A tryptophan sits in a loop on the surface of our target, a putative acetyltransferase from Vibrio, with a leucine and a proline on either side. Nearby lie strands and loops rich in arginine and lysine.

The target sequence is: MNIVQLTWEQTVPVRQEVLWPGMPEDFCYVVGDEQAQHYGVEIDGELVTVASVFIDEDDETARIRKFATIVDHRHEGLGSALLEHILTDVQRFNVHYFWCISRESTVDFYKRFGLKIEDERFSKCGIHFYRMSCQLGGKEPYSSNGVTLHS

The starting design, an 84-residue minibinder, is: NLERRLKLMEKVAAKLAKKFPNLSKEEIIERVKEIFAAIENEDEEFFFGAGGGDGEPSEYELLRRFIEEQYGPEFAESFMEAAQ

The predicted pose of the binder on its target:
């Protein structure tokens, strides 16, 4: 597999197939896409996984959105490989807070990468969600028994 | 590409106005704006990765459910059809 940096337009085929099946490509645009960092995983030259990271330099935050893998390549560890790469790569920016909105079913996935539940559960259309986050760029080492939060 | 998003919104609103003549044009425009704002906002975070849950709804299905809850199943079906 090959991890690549993309333009937002290059994410659209995967975003459309996975997130907006049957809808025009116009649904795939996200406000701020032109300024975001877009990543993908290629298998045999085919783009099969994408994710986008929105950097807010004033707030010093990074948010991952639109994390998607095409059906034929699910359960191959591609999302794990991409998130691991992203968590390393975003440190080149001045960001200290990495966050997402996670479905309840994917909370354990993000926990394996050091994210923690930030706020109470919320629900939309029968689906339960959590805001999850971790600190980046801290001077203190992580330990398996506790995550050091910076203030 | 905001211009293309706005053209889609105008197209959808025009189609819905024909299907729901009992709703004012202002009400239809407000509904379409609210629906597209929901698409843009953080309420629509979807996940797929290694070990992701099977059968979980896509952003398409969550949007359809959102519209159905807000405005009923007839409006939801019509919106999704108009937007295709």

That tryptophan is the target's W20. The binder has four helices, with a long, glycine-rich loop between the second and third. Each trial makes one or two swaps in the template, meaning the best design so far, and is compared with it. Every complex here is a computer model, and every binding outcome is a prediction rather than a measurement.

## Trial 1: The first helix

What does R to V at position 5 do? It is predicted to be neutral. The binder's arginine hydrogen-bonds to the backbone of target D26, whereas the short, nonpolar valine makes no lasting contact. Elsewhere, binder E44 gains a salt bridge to target K124, so the old bond may be dispensable or simply compensated. The template stays as it is.

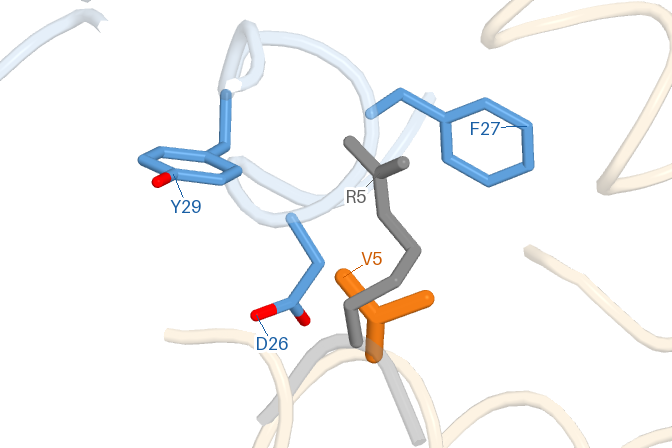
R to V at position 5 near target D26, F27 and Y29, with the old side chain gray, the new one orange and target residues blue. Throughout, dashed lines are the polar contacts of just the one model drawn; some don't hold up in repeat predictions, and the text doesn't count them.

## Trial 2: Isoleucines in helix 3

How do Y to I at position 60 and E to I at position 69 fare? Predicted binding is weaker, and neither is kept. Binder I60 still lies against target W20, P21 and M23, but lacks the tyrosine's backbone hydrogen bond to target L19. Position 69 touches target C125 either way, while binder D54 loses its bond to target H75. Branching close to the backbone may suit this helix poorly, though neither swap can be singled out.

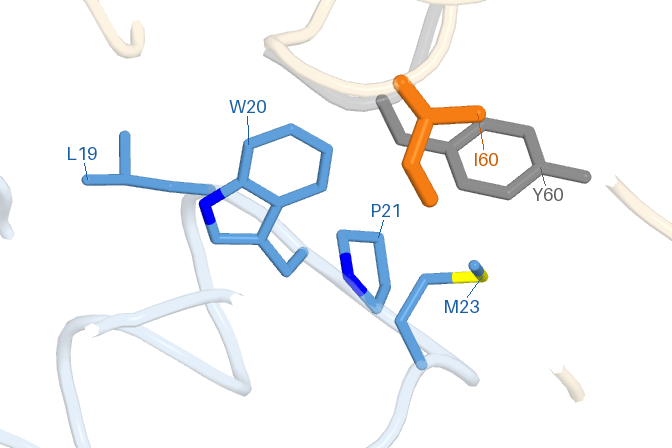
Y to I at position 60, beside target L19, W20, P21 and M23.

## Trial 3: Moving a negative charge

What about D to N at position 43, in the long loop, with L to D at position 63, in helix 3? Predicted binding hardly changes. Binder D43 only grazes target K124, while asparagine hydrogen-bonds to it and, through its backbone, to target K66. Position 63 trades nonpolar contact with target W20 for a hydrogen bond. The binder shifts, loosening at target P24, F27 and H75 but reaching F67 and T106. Gains and losses seem to cancel, and the template stands.

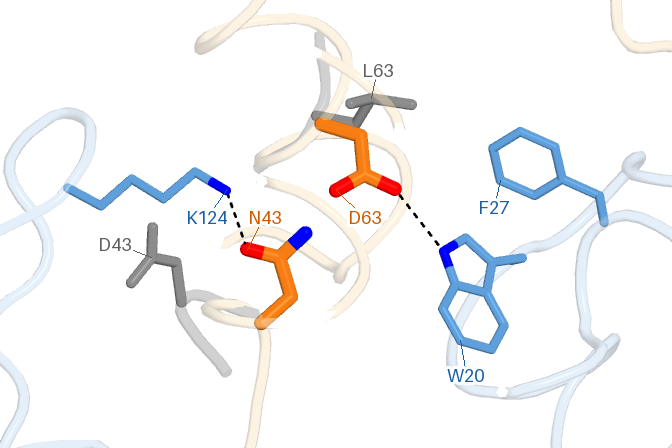
L to D at position 63 and D to N at position 43, with target W20, F27 and K124.

## Trial 4: A loop glutamate

What follows from E to G at position 45? The calculation is indifferent, so the template is retained. The binder's glutamate rests against target I101, and glycine gives up that contact. A charged side chain is an indifferent partner for isoleucine, which may be why it is not missed.

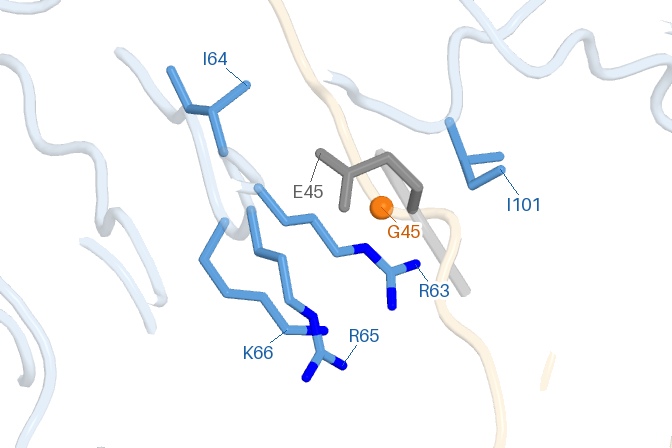
E to G at position 45, near target R63, I64, R65, K66 and I101.

## Trial 5: Within the glycine stretch

How does G to R at position 52 turn out? It is predicted to improve binding. Glycine has no stable contact here, but arginine hydrogen-bonds to the backbone of target V18 and lies along target R103, despite the like charge of target R74 nearby. The binder's loop also gains backbone bonds: F47 to target K66, A50 to target Y110 and G53 to target S105. Binder E59 loses its salt bridge to target K66. The arginine plausibly anchors a flexible loop, and this design becomes the template.

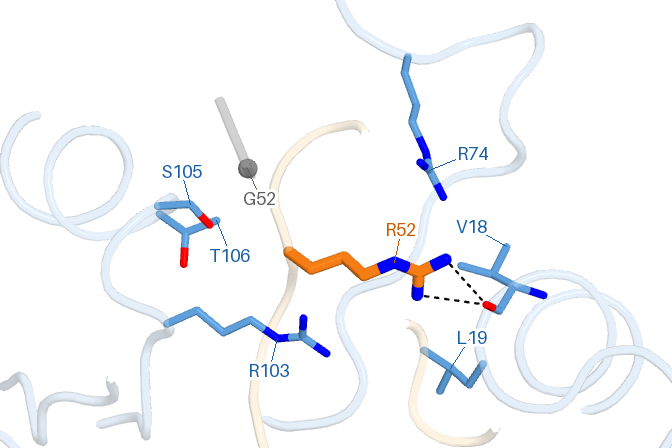
G to R at position 52, with the old binder overlaid on the new pose, among target V18, L19, R74, R103, S105 and T106.

## Trial 6: A ring in helix 3

What does R to Y at position 65 bring? The swap is expected to hurt and is dropped. Both binder side chains touch target C125, but only arginine hydrogen-bonds to its backbone. Binder E59 regains its salt bridge, yet the loop loses bonds to target V18, K66 and F67. Arginine's long, flexible reach may help seat the binder in a way a rigid ring cannot.

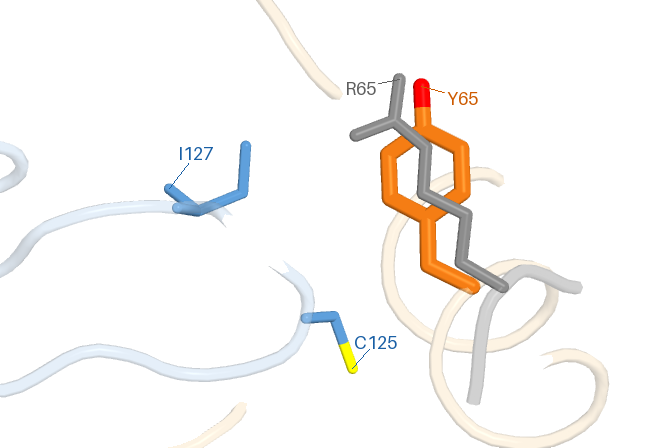
R to Y at binder position 65, beside target C125 and I127.

## Trial 7: Where helix 2 meets the loop

What happens with E to Q at position 40 and E to D at position 42? Predicted binding is stronger, and both enter the template. Position 40 only brushes target V31 before, and V30 and V31 after. Position 42 exchanges a backbone bond to target R63 for a salt bridge with target R65. The loop rearranges: binder F48 leaves target R65 for W20 and makes a backbone bond to target R103, while binder F47 releases target K66. The charge pair and aromatic contact are plausible contributors, but the swaps share the credit.

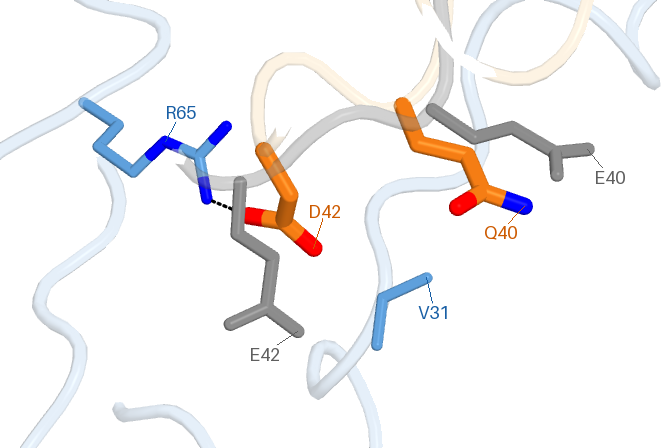
E to D at position 42 and E to Q at position 40, with target V31 and R65.

## Trial 8: The start of helix 3

What is the effect of E to L at position 59? It is predicted to be strongly deleterious. In the current template, binder E59 again forms a salt bridge with target K66. Leucine preserves the contacts with target L19 and W20 but cannot pair with lysine. The binder shifts, its first helix loses hold of target D26, and its F48 leaves W20. Glutamate stays, and since trial 5 does well without the bridge, the wider displacement probably matters too.

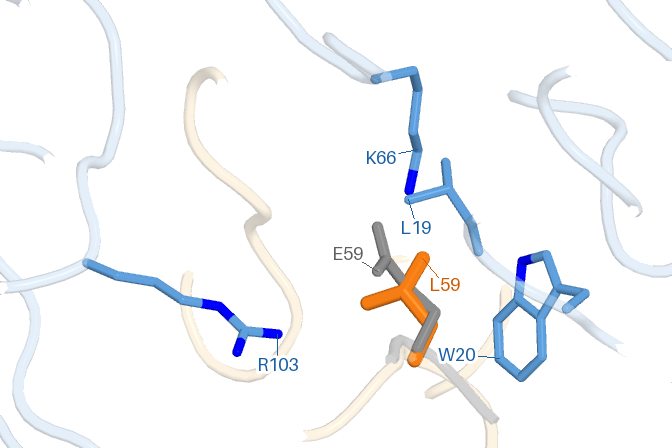
E to L at position 59, with target L19, W20, K66 and R103.

## Trial 9: Two conservative swaps

How do R to K at position 52 and Y to F at position 60 compare with the template? Predicted binding is much weaker, so both are discarded. Binder F60 keeps the tyrosine's contacts and adds target P21. Lysine, however, loses target V18 and R103 and merely skims H75 and T106, while binder G53 lets go of target S105. This points to the lysine, which has arginine's charge without its flat hydrogen-bonding group, though it is not tested alone.

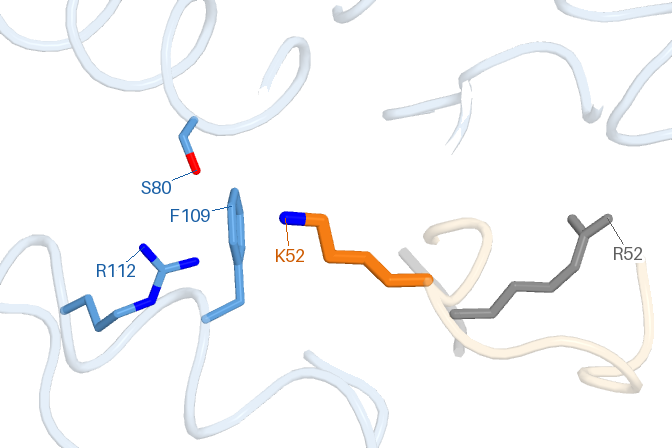
R to K at position 52, with the old binder overlaid on the new pose, near target S80, F109 and R112.

## Trial 10: A loop phenylalanine

What comes of F to L at position 48? It is predicted to impair binding, and phenylalanine stays. Binder F48 rests on target W20 and bonds through its backbone to target R103. Leucine does neither, making only glancing contact with target K66 and I101. An aromatic ring seems a better partner for the tryptophan's broad face.

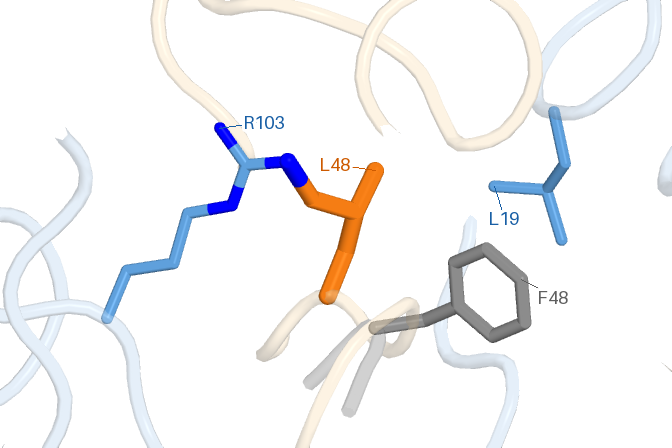
F to L at position 48, with the old binder overlaid on the new pose, near target L19 and R103.

## Trial 11: Leucine with a glycine nearby

And if F to L at position 48 comes with E to G at position 44? The pair is disfavored by the calculation and set aside. Binder E44 has no persistent contact, and glycine just grazes target F122. Leucine now settles against target I101, F122 and F129, but again lacks the links to W20 and R103. Finding other hydrophobic partners apparently does not make up for those.

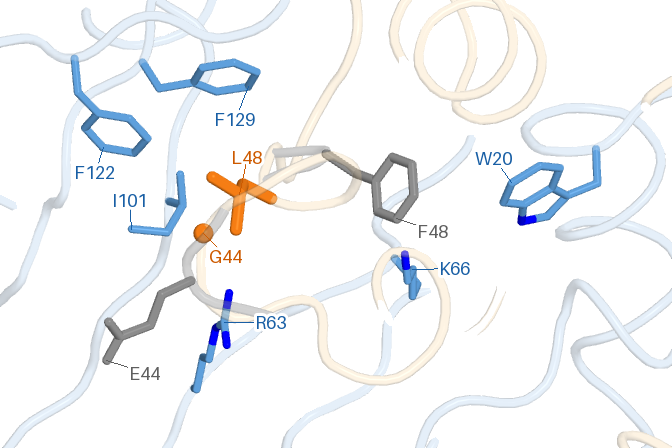
F to L at position 48 and E to G at position 44, with target W20, R63, K66, I101, F122 and F129.

## Trial 12: The neighboring glycine

What does G to M at position 49 do? It is expected to hurt a great deal, so glycine remains. Binder G49 sits lightly by target I101, R103 and F129. Methionine instead reaches target F67 and Y110, and binder F48 loses both W20 and R103. The loop may need glycine's small size or backbone freedom to place its neighbor.

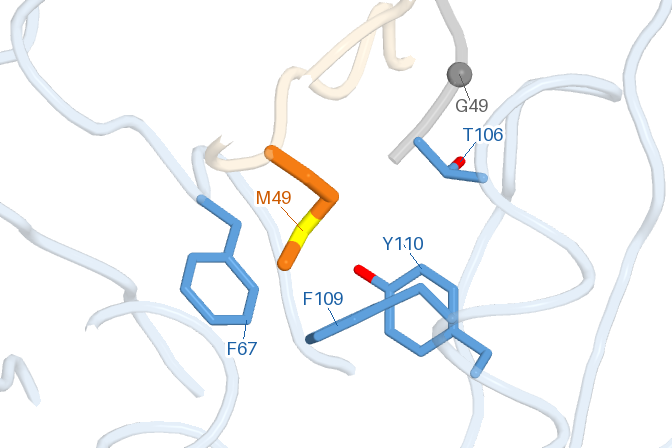
G to M at position 49, with the old binder overlaid on the new pose, near target F67, T106, F109 and Y110.

## Trial 13: Acid to amide

How is D to N at position 54 received? The calculation strongly disfavors it, and it is not kept. Binder D54 touches and hydrogen-bonds to target H75, while asparagine finds no regular partner. The binder shifts, breaking backbone bonds from its F48 to target R103 and its A50 to target I101. The negative charge may help position the loop, since the H75 bond itself vanishes in trial 3 without net cost.

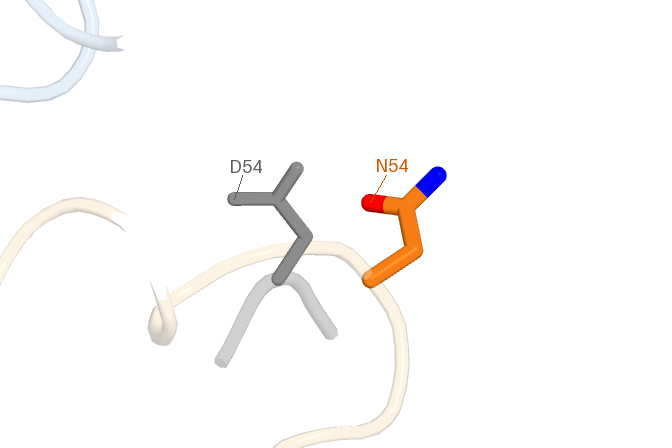
D to N at position 54, with the old binder overlaid on the new pose and no target residue close enough to draw.

## Trial 14: The terminus and a charge reversal

What about N to L at position 1 with R to D at position 52? Predicted binding is far weaker, leaving the template unchanged. Leucine reaches target W8 and Y29, where the template's asparagine has no firm contact. Aspartate might seem suited to target R74, yet it scarcely meets R74 or H75 and loses V18. Loop backbone bonds to target R103, S105 and Y110 also go. Reach probably matters more than charge matching here, although the swaps are not separated.

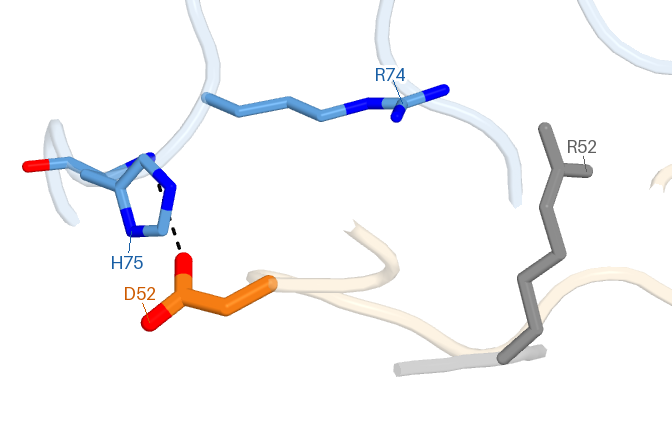
R to D at position 52, with the old binder overlaid on the new pose, near target R74 and H75.

## Trial 15: Lysine with a tryptophan

How does R to K at position 52 fare alongside F to W at position 66? The pair is expected to hurt and is dropped. In helix 3, tryptophan makes fuller contact with target C125 than phenylalanine does. Lysine again misses target V18 and R103, only brushing T106, and binder F48 moves from target W20 to I101. The recurring pattern suggests, without proving, that the loop depends on arginine.

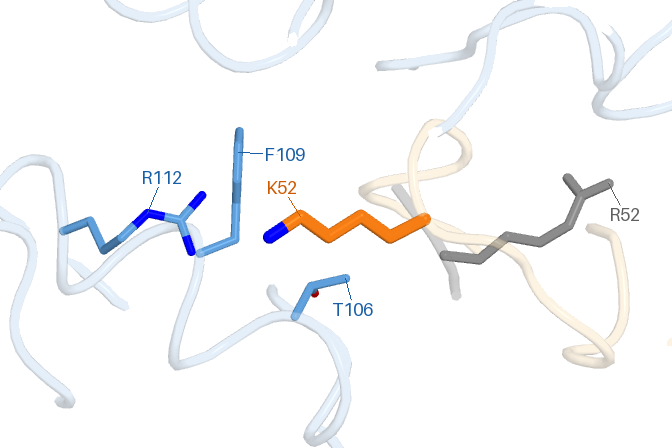
R to K at position 52, with the old binder overlaid on the new pose, near target T106, F109 and R112.

## Trial 16: A shorter acid and a longer side chain

What results from E to D at position 59 and A to M at position 83? Together they are predicted to impair binding severely, and neither is adopted. Aspartate retains glutamate's contacts, including the salt bridge to target K66. In helix 4, methionine extends alanine's contact with target F27 to M23 and P24. The swapped residues' own contacts do not explain the drop, but binder I39 and F48 both leave target W20, which may contribute.

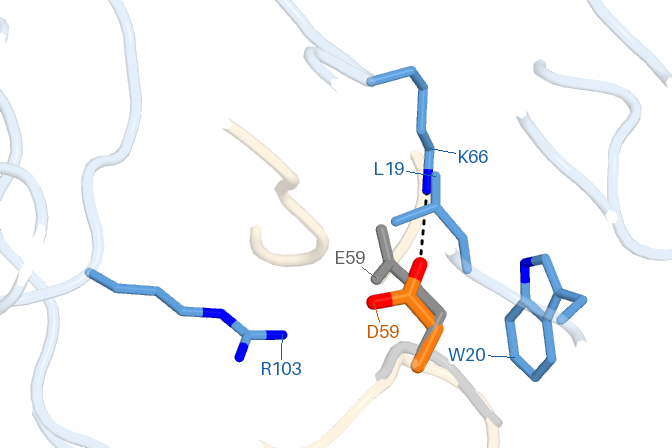
E to D at position 59, with target L19, W20, K66 and R103.

## Trial 17: Neighbors in helix 3

What do E to Q at position 59 and Y to W at position 60 do? They are predicted to be highly deleterious and are not kept. Glutamine still touches target L19 and W20, but loses the backbone bond to L19 and the salt bridge to K66. The binder's new tryptophan gains target P21 and loses W20. The binder shifts, its F48 leaves W20, and its A50 releases target I101 and Y110. Lost charge, added bulk or both could be responsible.

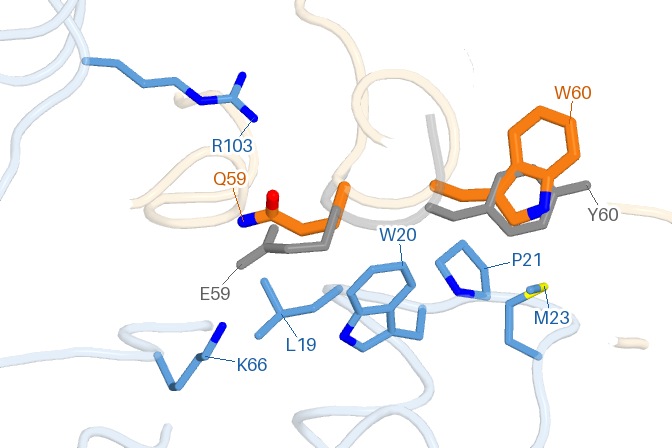
E to Q at position 59 and Y to W at position 60, with target L19, W20, P21, M23, K66 and R103.

## What the target wants

The best design comes from trial 7 and carries G to R at position 52, E to Q at position 40 and E to D at position 42. Its predicted binding is much stronger than the starting design's, and its interface is modeled with confidence.

Its sequence is: NLERRLKLMEKVAAKLAKKFPNLSKEEIIERVKEIFAAIQNDDEEFFFGAGRGDGEPSEYELLRRFIEEQYGPEFAESFMEAAQ

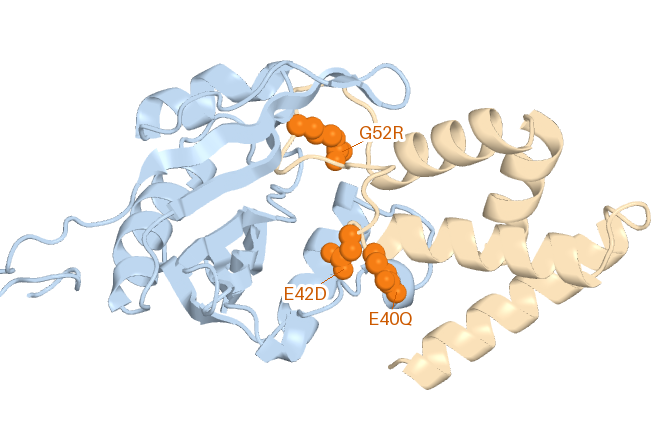
The whole final complex, with the target pale blue, the binder pale orange and side chains that differ from the start as orange spheres.

The predictions favor a binder that surrounds target W20 while fastening its long loop to the target through backbone hydrogen bonds. Binder I39, F48, E59, Y60 and L63 gather around the tryptophan, with phenylalanine preferred over leucine at 48. Binder L8, F36, I39 and A83 provide a nonpolar surface for target F27.

In the binder's loop, the calculations favor glycine at 49, arginine at 52 to reach target V18, and aspartate at 54 by target H75. Aspartate at 42, introduced with glutamine at 40, pairs with target R65. In helix 3, they favor glutamate at 59 facing target K66 and arginine at 65 bonding to target C125. Positions 5 and 45 look tolerant, at least in the starting design.

The predictions argue against bulk at 49, removing the charge at 54 or 59, and assuming that similar side chains are interchangeable. Above all, they disfavor picking up new contacts at the expense of the loop's hold on target W20 and R103.